The target is bacterial 50S ribosomal protein L17.

Target sequence: MRHRVRKNLHFKKKDVDHRNSMLRSLMTSLFTHKSLMTTEKRAEAVTPFVDTLINVANAVTNEQDKMNAIRRAGEYLFTKESSIALFEQVAPKYKGQSSGFTRITPIKYRTGDNAKLVKLELF

Starting binder sequence: QSPPERRIEELRRLLLSGEMSLEEFYKESSDFLAEQSKIAEPEDVAEYQDMLYAVIKEYYEIQHHQ

Here is the predicted structure of the unmutated complex.
């Protein structure tokens, strides 16, 4: 049982990264542009990660915390512009708040698969 | 192929050929989606997102074979 699979399962960190490409794309776009249209499932999947990054940014108390927070944000924010937006524009607005940083506004259902289409916004 | 789909195919070509970095691709695709969110139907924007995510997936698959 323990012998069999552990070593062979961990192929490479890049496999995990490619599976998260949707989250990273959404996070990067959201922090850069503050608003986008997407599916409800995608918007809901990203919400806890948005909460996490904003809370990490607002928990910084010294230079070491800041360096660690920037490094951690880089796991999801793939452009300098989106990272700057997190630390200089978004997080300061939410000091004292721990969740509820996004708004999901229904637009319609997509024909064919009935997926719910929404506007996802940062405030 | 519509003009937005031609743009996505151009970005795919640039990324996979190495002429565009992954960071540049994220910037260009996020700007593109923001623009489309203003002028396109919601269904089309969601489809463009699917296409761009597929490009990123393809990019990483090539990287794993190198």
């Amino acid at each position: 049982m323990r012998h069999r699979v552990r070593k062979n399962l961990h192929f490479k960190k890049k496999d995990v990264d490619h599976r998260n490409s949707m989250l990273r794309s959404l996070m990067t776009s959201l922090f850069t542009h503050k608003s986008l249209m997407t599916t409800e499932k995608r918007a809901e999947a990203v919400t806890p990660f948005v909460d996490t990054l904003i809370n990490v940014a607002n928990a910084v108390t010294n230079e070491q915390d800041k360096m660690n927070a920037i490094r951690r944000a880089g796991e999801y924010l793939f452009t300098k512009e989106s990272s700057i937006a997190l630390f200089e524009q978004v997080a300061p607005k939410y000091k004292g708040q721990s969740s509820g940083f996004t708004r999901i506004t229904p637009i319609k259902y997509r024909t064919g698969d009935n997926a719910k289409l929404v506007k996802l916004e940062l405030f | 192929q519509s003009p937005p789909e031609r743009r996505i195919e151009e970005l795919r070509r640039l990324l996979l050929s190495g002429e565009m970095s992954l960071e540049e691709f994220y910037k260009e695709s996020s700007d593109f989606l923001a623009e489309q969110s203003k002028i396109a139907e919601p269904e089309d924007v969601a489809e463009y997102q699917d296409m761009l995510y597929a490009v990123i997936k393809e990019y990483y698959e090539i990287q794993h074979h190198q």

All structures and binding effects here are computed, not measured, and may be mistaken.

Problem: How does the binder respond to changing alanine 40 to proline, in a loop, and alanine 46 to leucine, in helix 3?

Solution: Predicted affinity holds steady, so the starting design remains the baseline. Pro40 makes no lasting contact. Leu46 packs against target Thr38, Thr39 and Leu117, but Ala46's backbone hydrogen bond to target Arg42 disappears, along with some neighbouring contacts. Gains and losses may cancel.

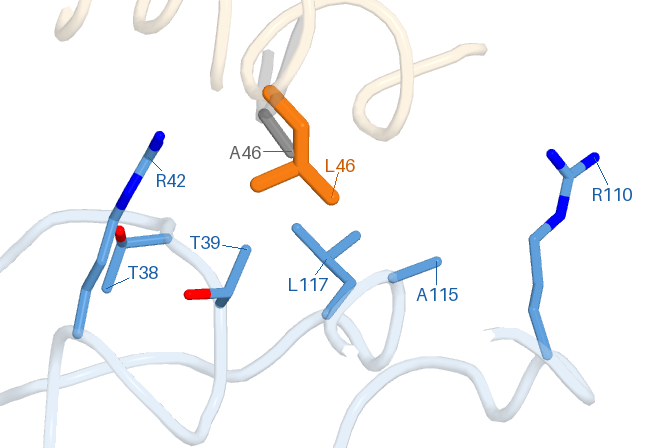
Alanine 46 (gray) to leucine (orange), with target residues in blue, including Thr38, Thr39 and Leu117. Dashes in these pictures mark polar contacts in a single prediction; a bond that most other predictions lack is treated as absent in the text.

Problem: What about alanine 46 to glutamine?

Solution: Predicted affinity decreases sharply. The mutant cannot be placed reliably, so its contacts are unknown. A long polar side chain may suit the surface near target Leu117 poorly.

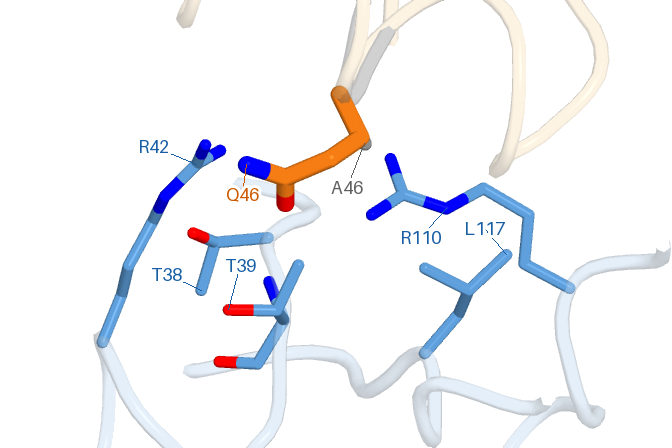
Alanine 46 to glutamine, overlaid on the baseline pose near target Arg42 and Leu117.

Problem: What does tyrosine 53 to leucine do in helix 3?

Solution: It is expected to enhance affinity greatly, and becomes the baseline. Tyr53 lay against target Met22 and Arg42; Leu53 keeps only Met22. Binder Glu43 gains hydrogen bonds to target Thr111, and Asp50 a salt bridge to target Arg110, while binder Ser37 and Pro42 lose contacts. Perhaps a purely nonpolar side chain, lacking tyrosine's hydroxyl, lets the helix seat better.

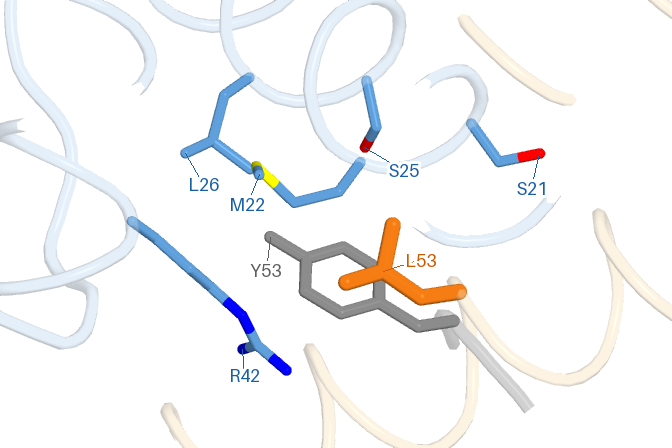
Tyrosine 53 to leucine, beside target Met22 and Arg42.

Problem: How do isoleucine 56 to leucine and lysine 57 to methionine fare in helix 3?

Solution: The pair underperforms badly in silico, yielding no dependable complex. In the baseline, Ile56 touches target Ser21 and Lys57 touches target His18. Either the altered branching or the lost charge could be responsible.

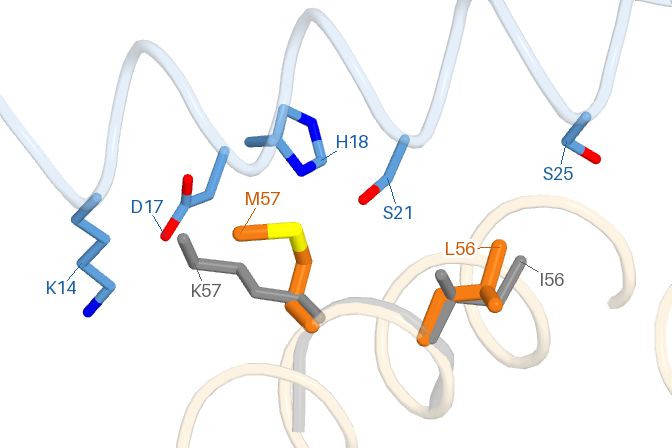
Isoleucine 56 to leucine and lysine 57 to methionine, overlaid near target His18 and Ser21.

Problem: What follows from aspartate 50 to asparagine with leucine 53 to methionine?

Solution: Predicted affinity is far lower, and the binding geometry is uncertain. Neutral asparagine cannot reproduce Asp50's salt bridges to target Arg42 and Arg110. That is a plausible cause, though a more flexible side chain against target Met22 may also cost something.

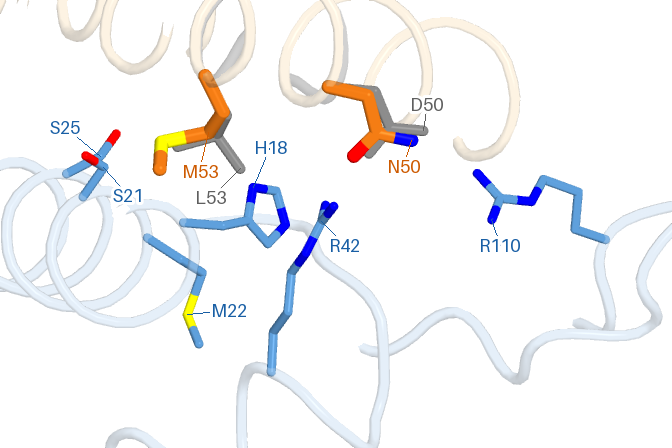
Aspartate 50 to asparagine and leucine 53 to methionine, overlaid near target Met22, Arg42 and Arg110.

Problem: In helix 2, what comes of tyrosine 26 to isoleucine with alanine 34 to tyrosine?

Solution: The mutant roughly ties in silico and is not kept. Ile26 retains target Phe78 but trades target Arg24 and Ser25 for Thr28. Tyr34 meets target His33, as alanine did. Binder Tyr60 replaces Ile56 against target Ser21. A ring at position 26 appears dispensable in this pairing.

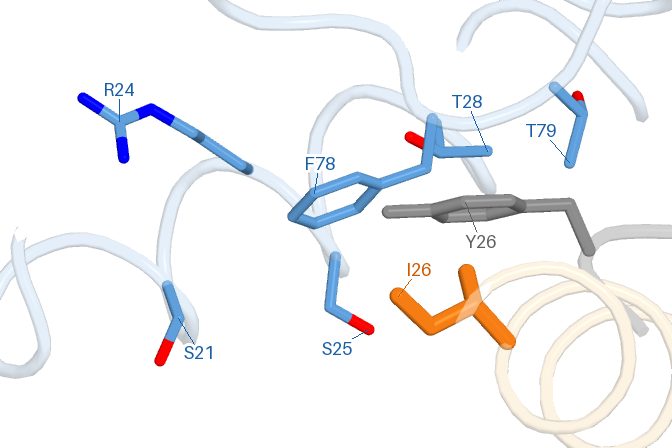
Tyrosine 26 to isoleucine, with target Arg24, Ser25, Thr28 and Phe78.

Problem: And tyrosine 26 to alanine with aspartate 31 to tyrosine?

Solution: These substitutions are predicted to impair binding severely, leaving no trustworthy placement. Alanine probably cannot fill Tyr26's space against target Arg24, Ser25 and Phe78, while bulky Tyr31 may disrupt the hydrogen bond to target His33. Their effects cannot be separated.

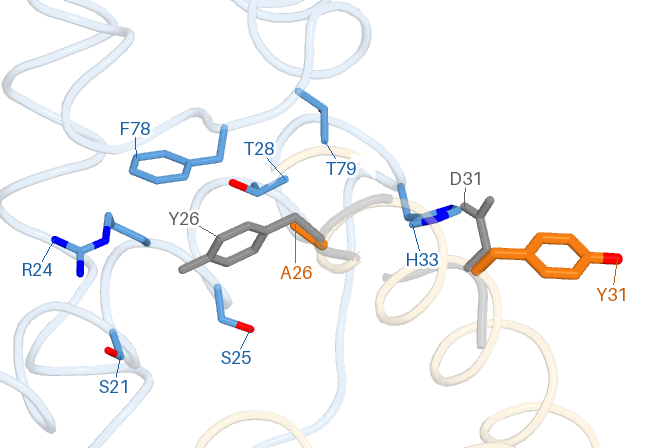
Tyrosine 26 to alanine and aspartate 31 to tyrosine, overlaid near target His33 and Phe78.

Problem: What happens in helix 3 with glutamine 49 to asparagine and leucine 53 to phenylalanine?

Solution: Predicted affinity decreases steeply, and no convincing complex forms in the model. Gln49 hydrogen-bonds to the target's Met37 backbone, Thr38 and Arg42, which the shorter asparagine may fail to reach. This mutant alone cannot exclude an effect of the ring beside target Met22.

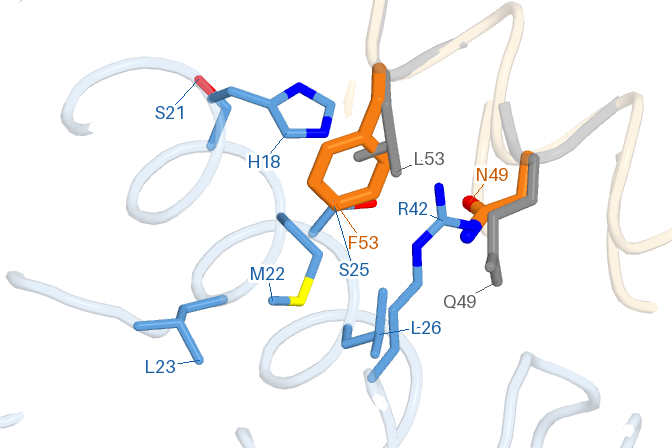
Glutamine 49 to asparagine and leucine 53 to phenylalanine, overlaid near target Met22 and Arg42.

Problem: How does alanine 46 to glutamate combine with tyrosine 60 to glutamine?

Solution: The combination is expected to reduce affinity greatly. Ala46 only grazes target Arg110 and Leu117, and Tyr60 only brushes target Ser21, Arg24 and Phe78. With no reliable mutant structure, these faint contacts do not explain the loss.

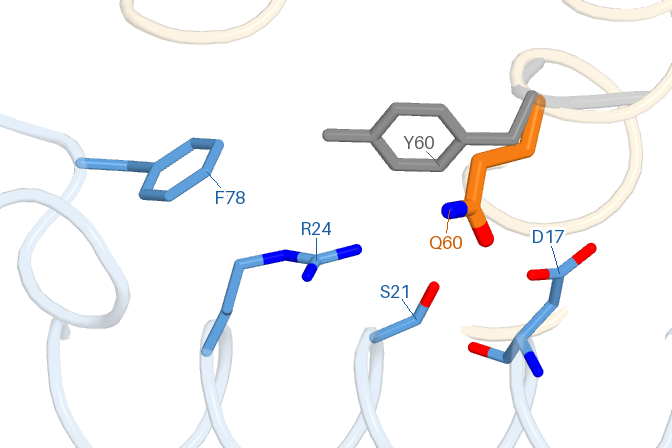
Tyrosine 60 to glutamine, overlaid near target Ser21, Arg24 and Phe78.

Problem: What is the effect of tyrosine 26 to tryptophan with serine 30 to glutamine?

Solution: Predicted affinity is much lower, with the binder's position unresolved. Small Ser30 fits against target Ser29 and hydrogen-bonds to target His33, one helical turn from binder Tyr26. Enlarging either side chain may crowd this face of helix 2.

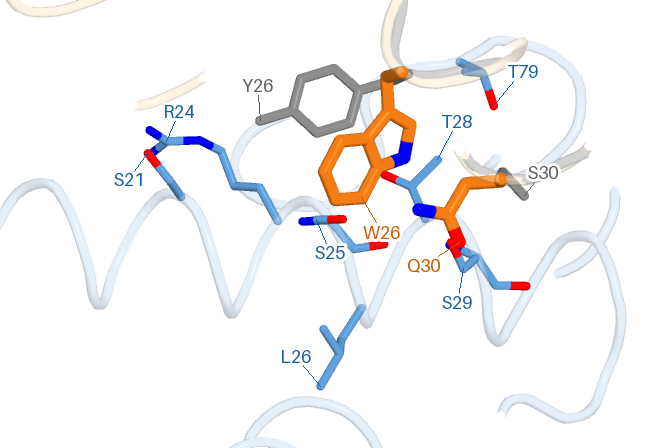
Tyrosine 26 to tryptophan and serine 30 to glutamine, overlaid near target Ser25 and Ser29.

Problem: What does glutamine 49 to serine do alone?

Solution: It underperforms by a wide margin in silico and gives no credible pose. Serine can form hydrogen bonds, but is probably too short to link target Met37, Thr38 and Arg42. Here the loss traces to position 49 itself.

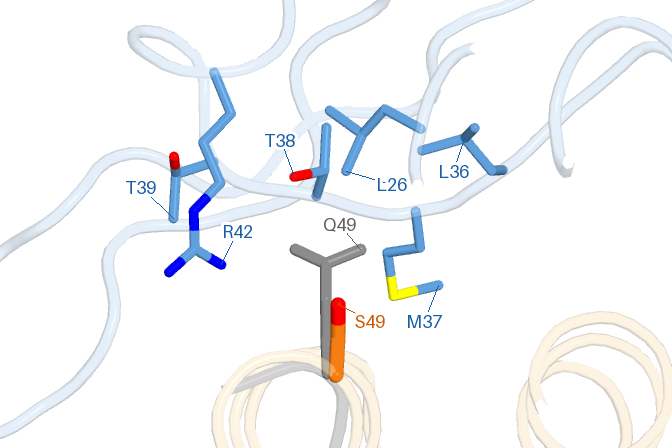
Glutamine 49 to serine, overlaid near target Met37, Thr38 and Arg42.

Problem: What about glutamate 43 to serine, early in helix 3?

Solution: Predicted affinity decreases greatly, and the complex becomes uncertain. Glu43 forms a salt bridge with target Lys108, lies against target Arg110 and hydrogen-bonds to target Thr111. Serine likely lacks the charge and reach for this basic patch.

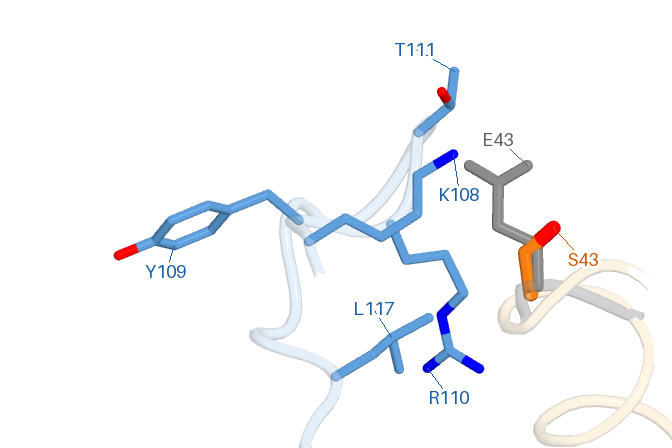
Glutamate 43 to serine, overlaid near target Lys108, Arg110 and Thr111.

Problem: How do tyrosine 26 to asparagine and serine 30 to leucine compare with the baseline?

Solution: They are predicted to impair binding heavily, with no secure placement. Polar asparagine seems a poor partner for target Phe78, and leucine's side chain cannot make Ser30's hydrogen bond to target His33. Either could account for the result.

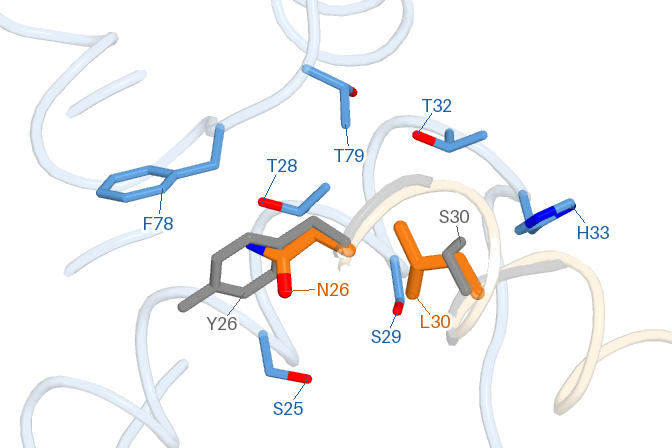
Tyrosine 26 to asparagine and serine 30 to leucine, overlaid near target Ser29, His33 and Phe78.

Problem: What results from alanine 34 to histidine with isoleucine 56 to leucine?

Solution: Predicted affinity increases, and both join the baseline. His34 and Leu56 keep their predecessors' target partners, His33 and Ser21 respectively, while binder His64 gains contact with target Lys13. The fit may be closer, but neither substitution can be credited alone. Since Leu56 is accepted here, lysine 57 to methionine is the likelier cause of that earlier pair's loss.

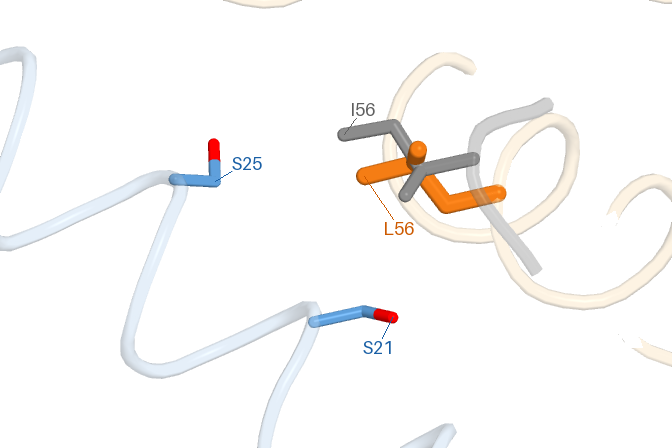
Isoleucine 56 to leucine, beside target Ser21 and Ser25.

Problem: How does proline 42 to methionine fare at the start of helix 3?

Solution: Predicted affinity barely moves, so proline stays. Met42 keeps target Met37 and Ile107 and exchanges target Lys108 for Leu117 and Val118, while binder Val45 loses target Met37. The hydrophobic packing seems redistributed without net benefit.

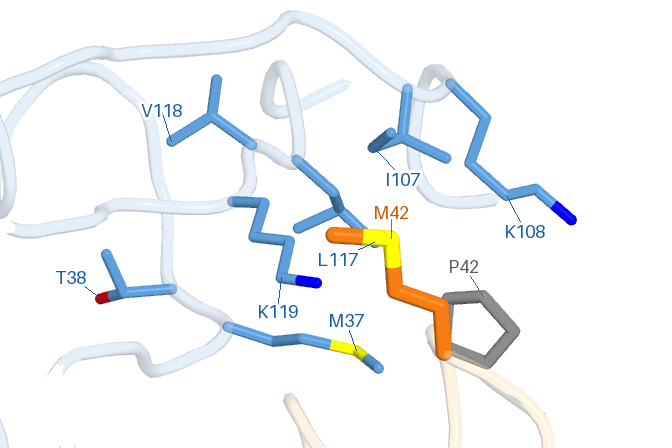
Proline 42 to methionine, among target Met37, Ile107, Leu117 and Val118.

Problem: What does tyrosine 26 to phenylalanine do?

Solution: It performs about equally in silico, and the baseline stands. Phe26 rests on the same target residues, Arg24, Ser25 and Phe78, suggesting that packing matters here and the hydroxyl adds little.

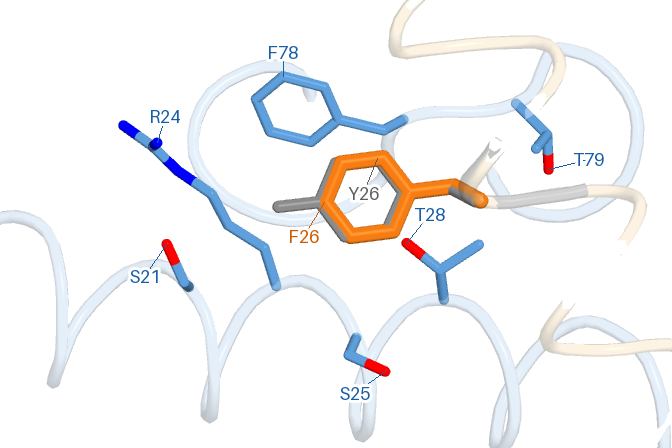
Tyrosine 26 to phenylalanine, with target Arg24, Ser25 and Phe78.

Problem: What about leucine 53 to phenylalanine by itself?

Solution: Predicted affinity is essentially unchanged, and leucine is retained. In this baseline Leu53 touches target Met22 and Arg42. Phe53 adds target Ser25 and Leu26, and binder Tyr26 gains a hydrogen bond to the target's Ser21 backbone, without evident reward. A ring apparently fits, which points to the hydroxyl as Tyr53's drawback, and to Asn49 as the trouble in the earlier Phe53 mutant.

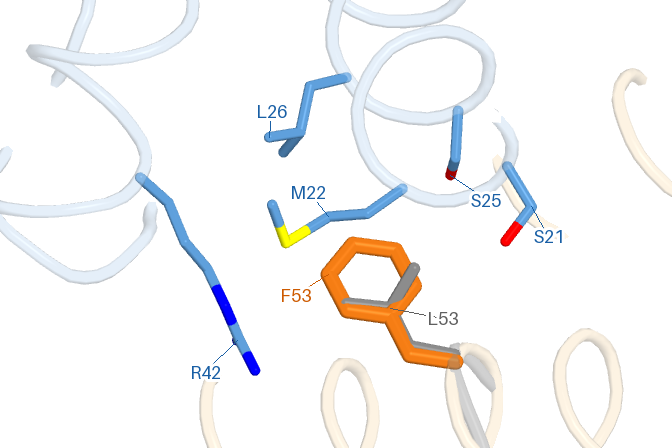
Leucine 53 to phenylalanine, with target Met22, Ser25, Leu26 and Arg42.

Problem: What follows from lysine 27 to arginine, in helix 2, with alanine 46 to valine?

Solution: The mutant outperforms the baseline in silico, and both substitutions are kept. Arg27 preserves the salt bridge to target Glu81 and now also packs against it. Val46 keeps alanine's contact with target Leu117 and adds target Thr38. Binder Glu43 also reaches Leu117, and binder Glu23 replaces Asp31 as the like charge near Glu81. Extra packing at either substituted site could explain the gain.

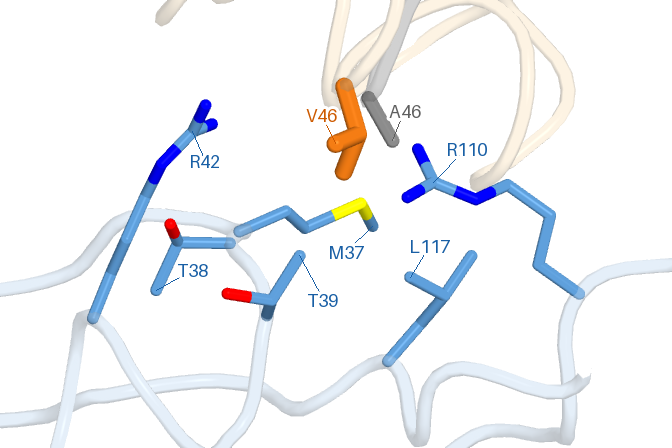
Alanine 46 to valine, near target Thr38 and Leu117.

This mutant is the best overall, with far higher predicted affinity than the start. It carries Arg27, His34, Val46, Leu53 and Leu56.

Final binder sequence: QSPPERRIEELRRLLLSGEMSLEEFYRESSDFLHEQSKIAEPEDVVEYQDMLLAVLKEYYEIQHHQ

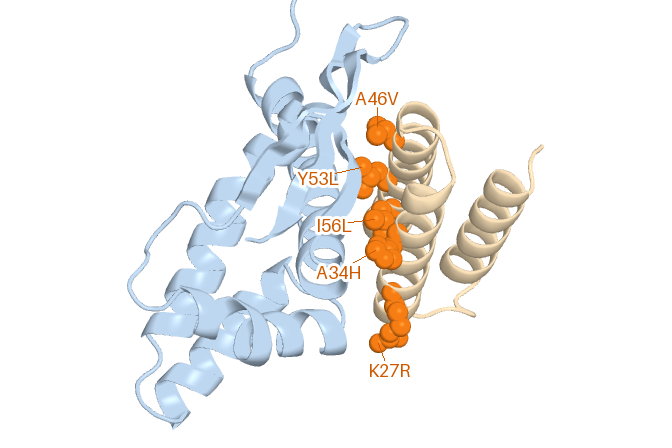
The final complex, with the target pale blue, the binder pale orange and side chains that differ from the start as orange spheres.

The predictions favor a binder whose helix 3 offers polar groups of suitable charge and reach. The clearest cases are Glu43, facing target Lys108 and Thr111, and Gln49, linking target Met37, Thr38 and Arg42. Asp50, between target Arg42 and Arg110, and Lys57 also seem worth keeping, though that evidence comes from paired substitutions. Around these, the predictions favor nonpolar packing: valine at 46, leucine or phenylalanine at 53 against target Met22, and leucine at 56.

On helix 2, they favor a sizeable hydrophobic residue at 26 against target Phe78, a positive charge at 27 for target Glu81, and small polar Ser30, with Asp31 and His34, beside target His33. They disfavor shortening Glu43 or Gln49, tyrosine at 53 and long polar side chains at 46. Less certainly, they also disfavor a small residue or tryptophan at 26, and added bulk at 30.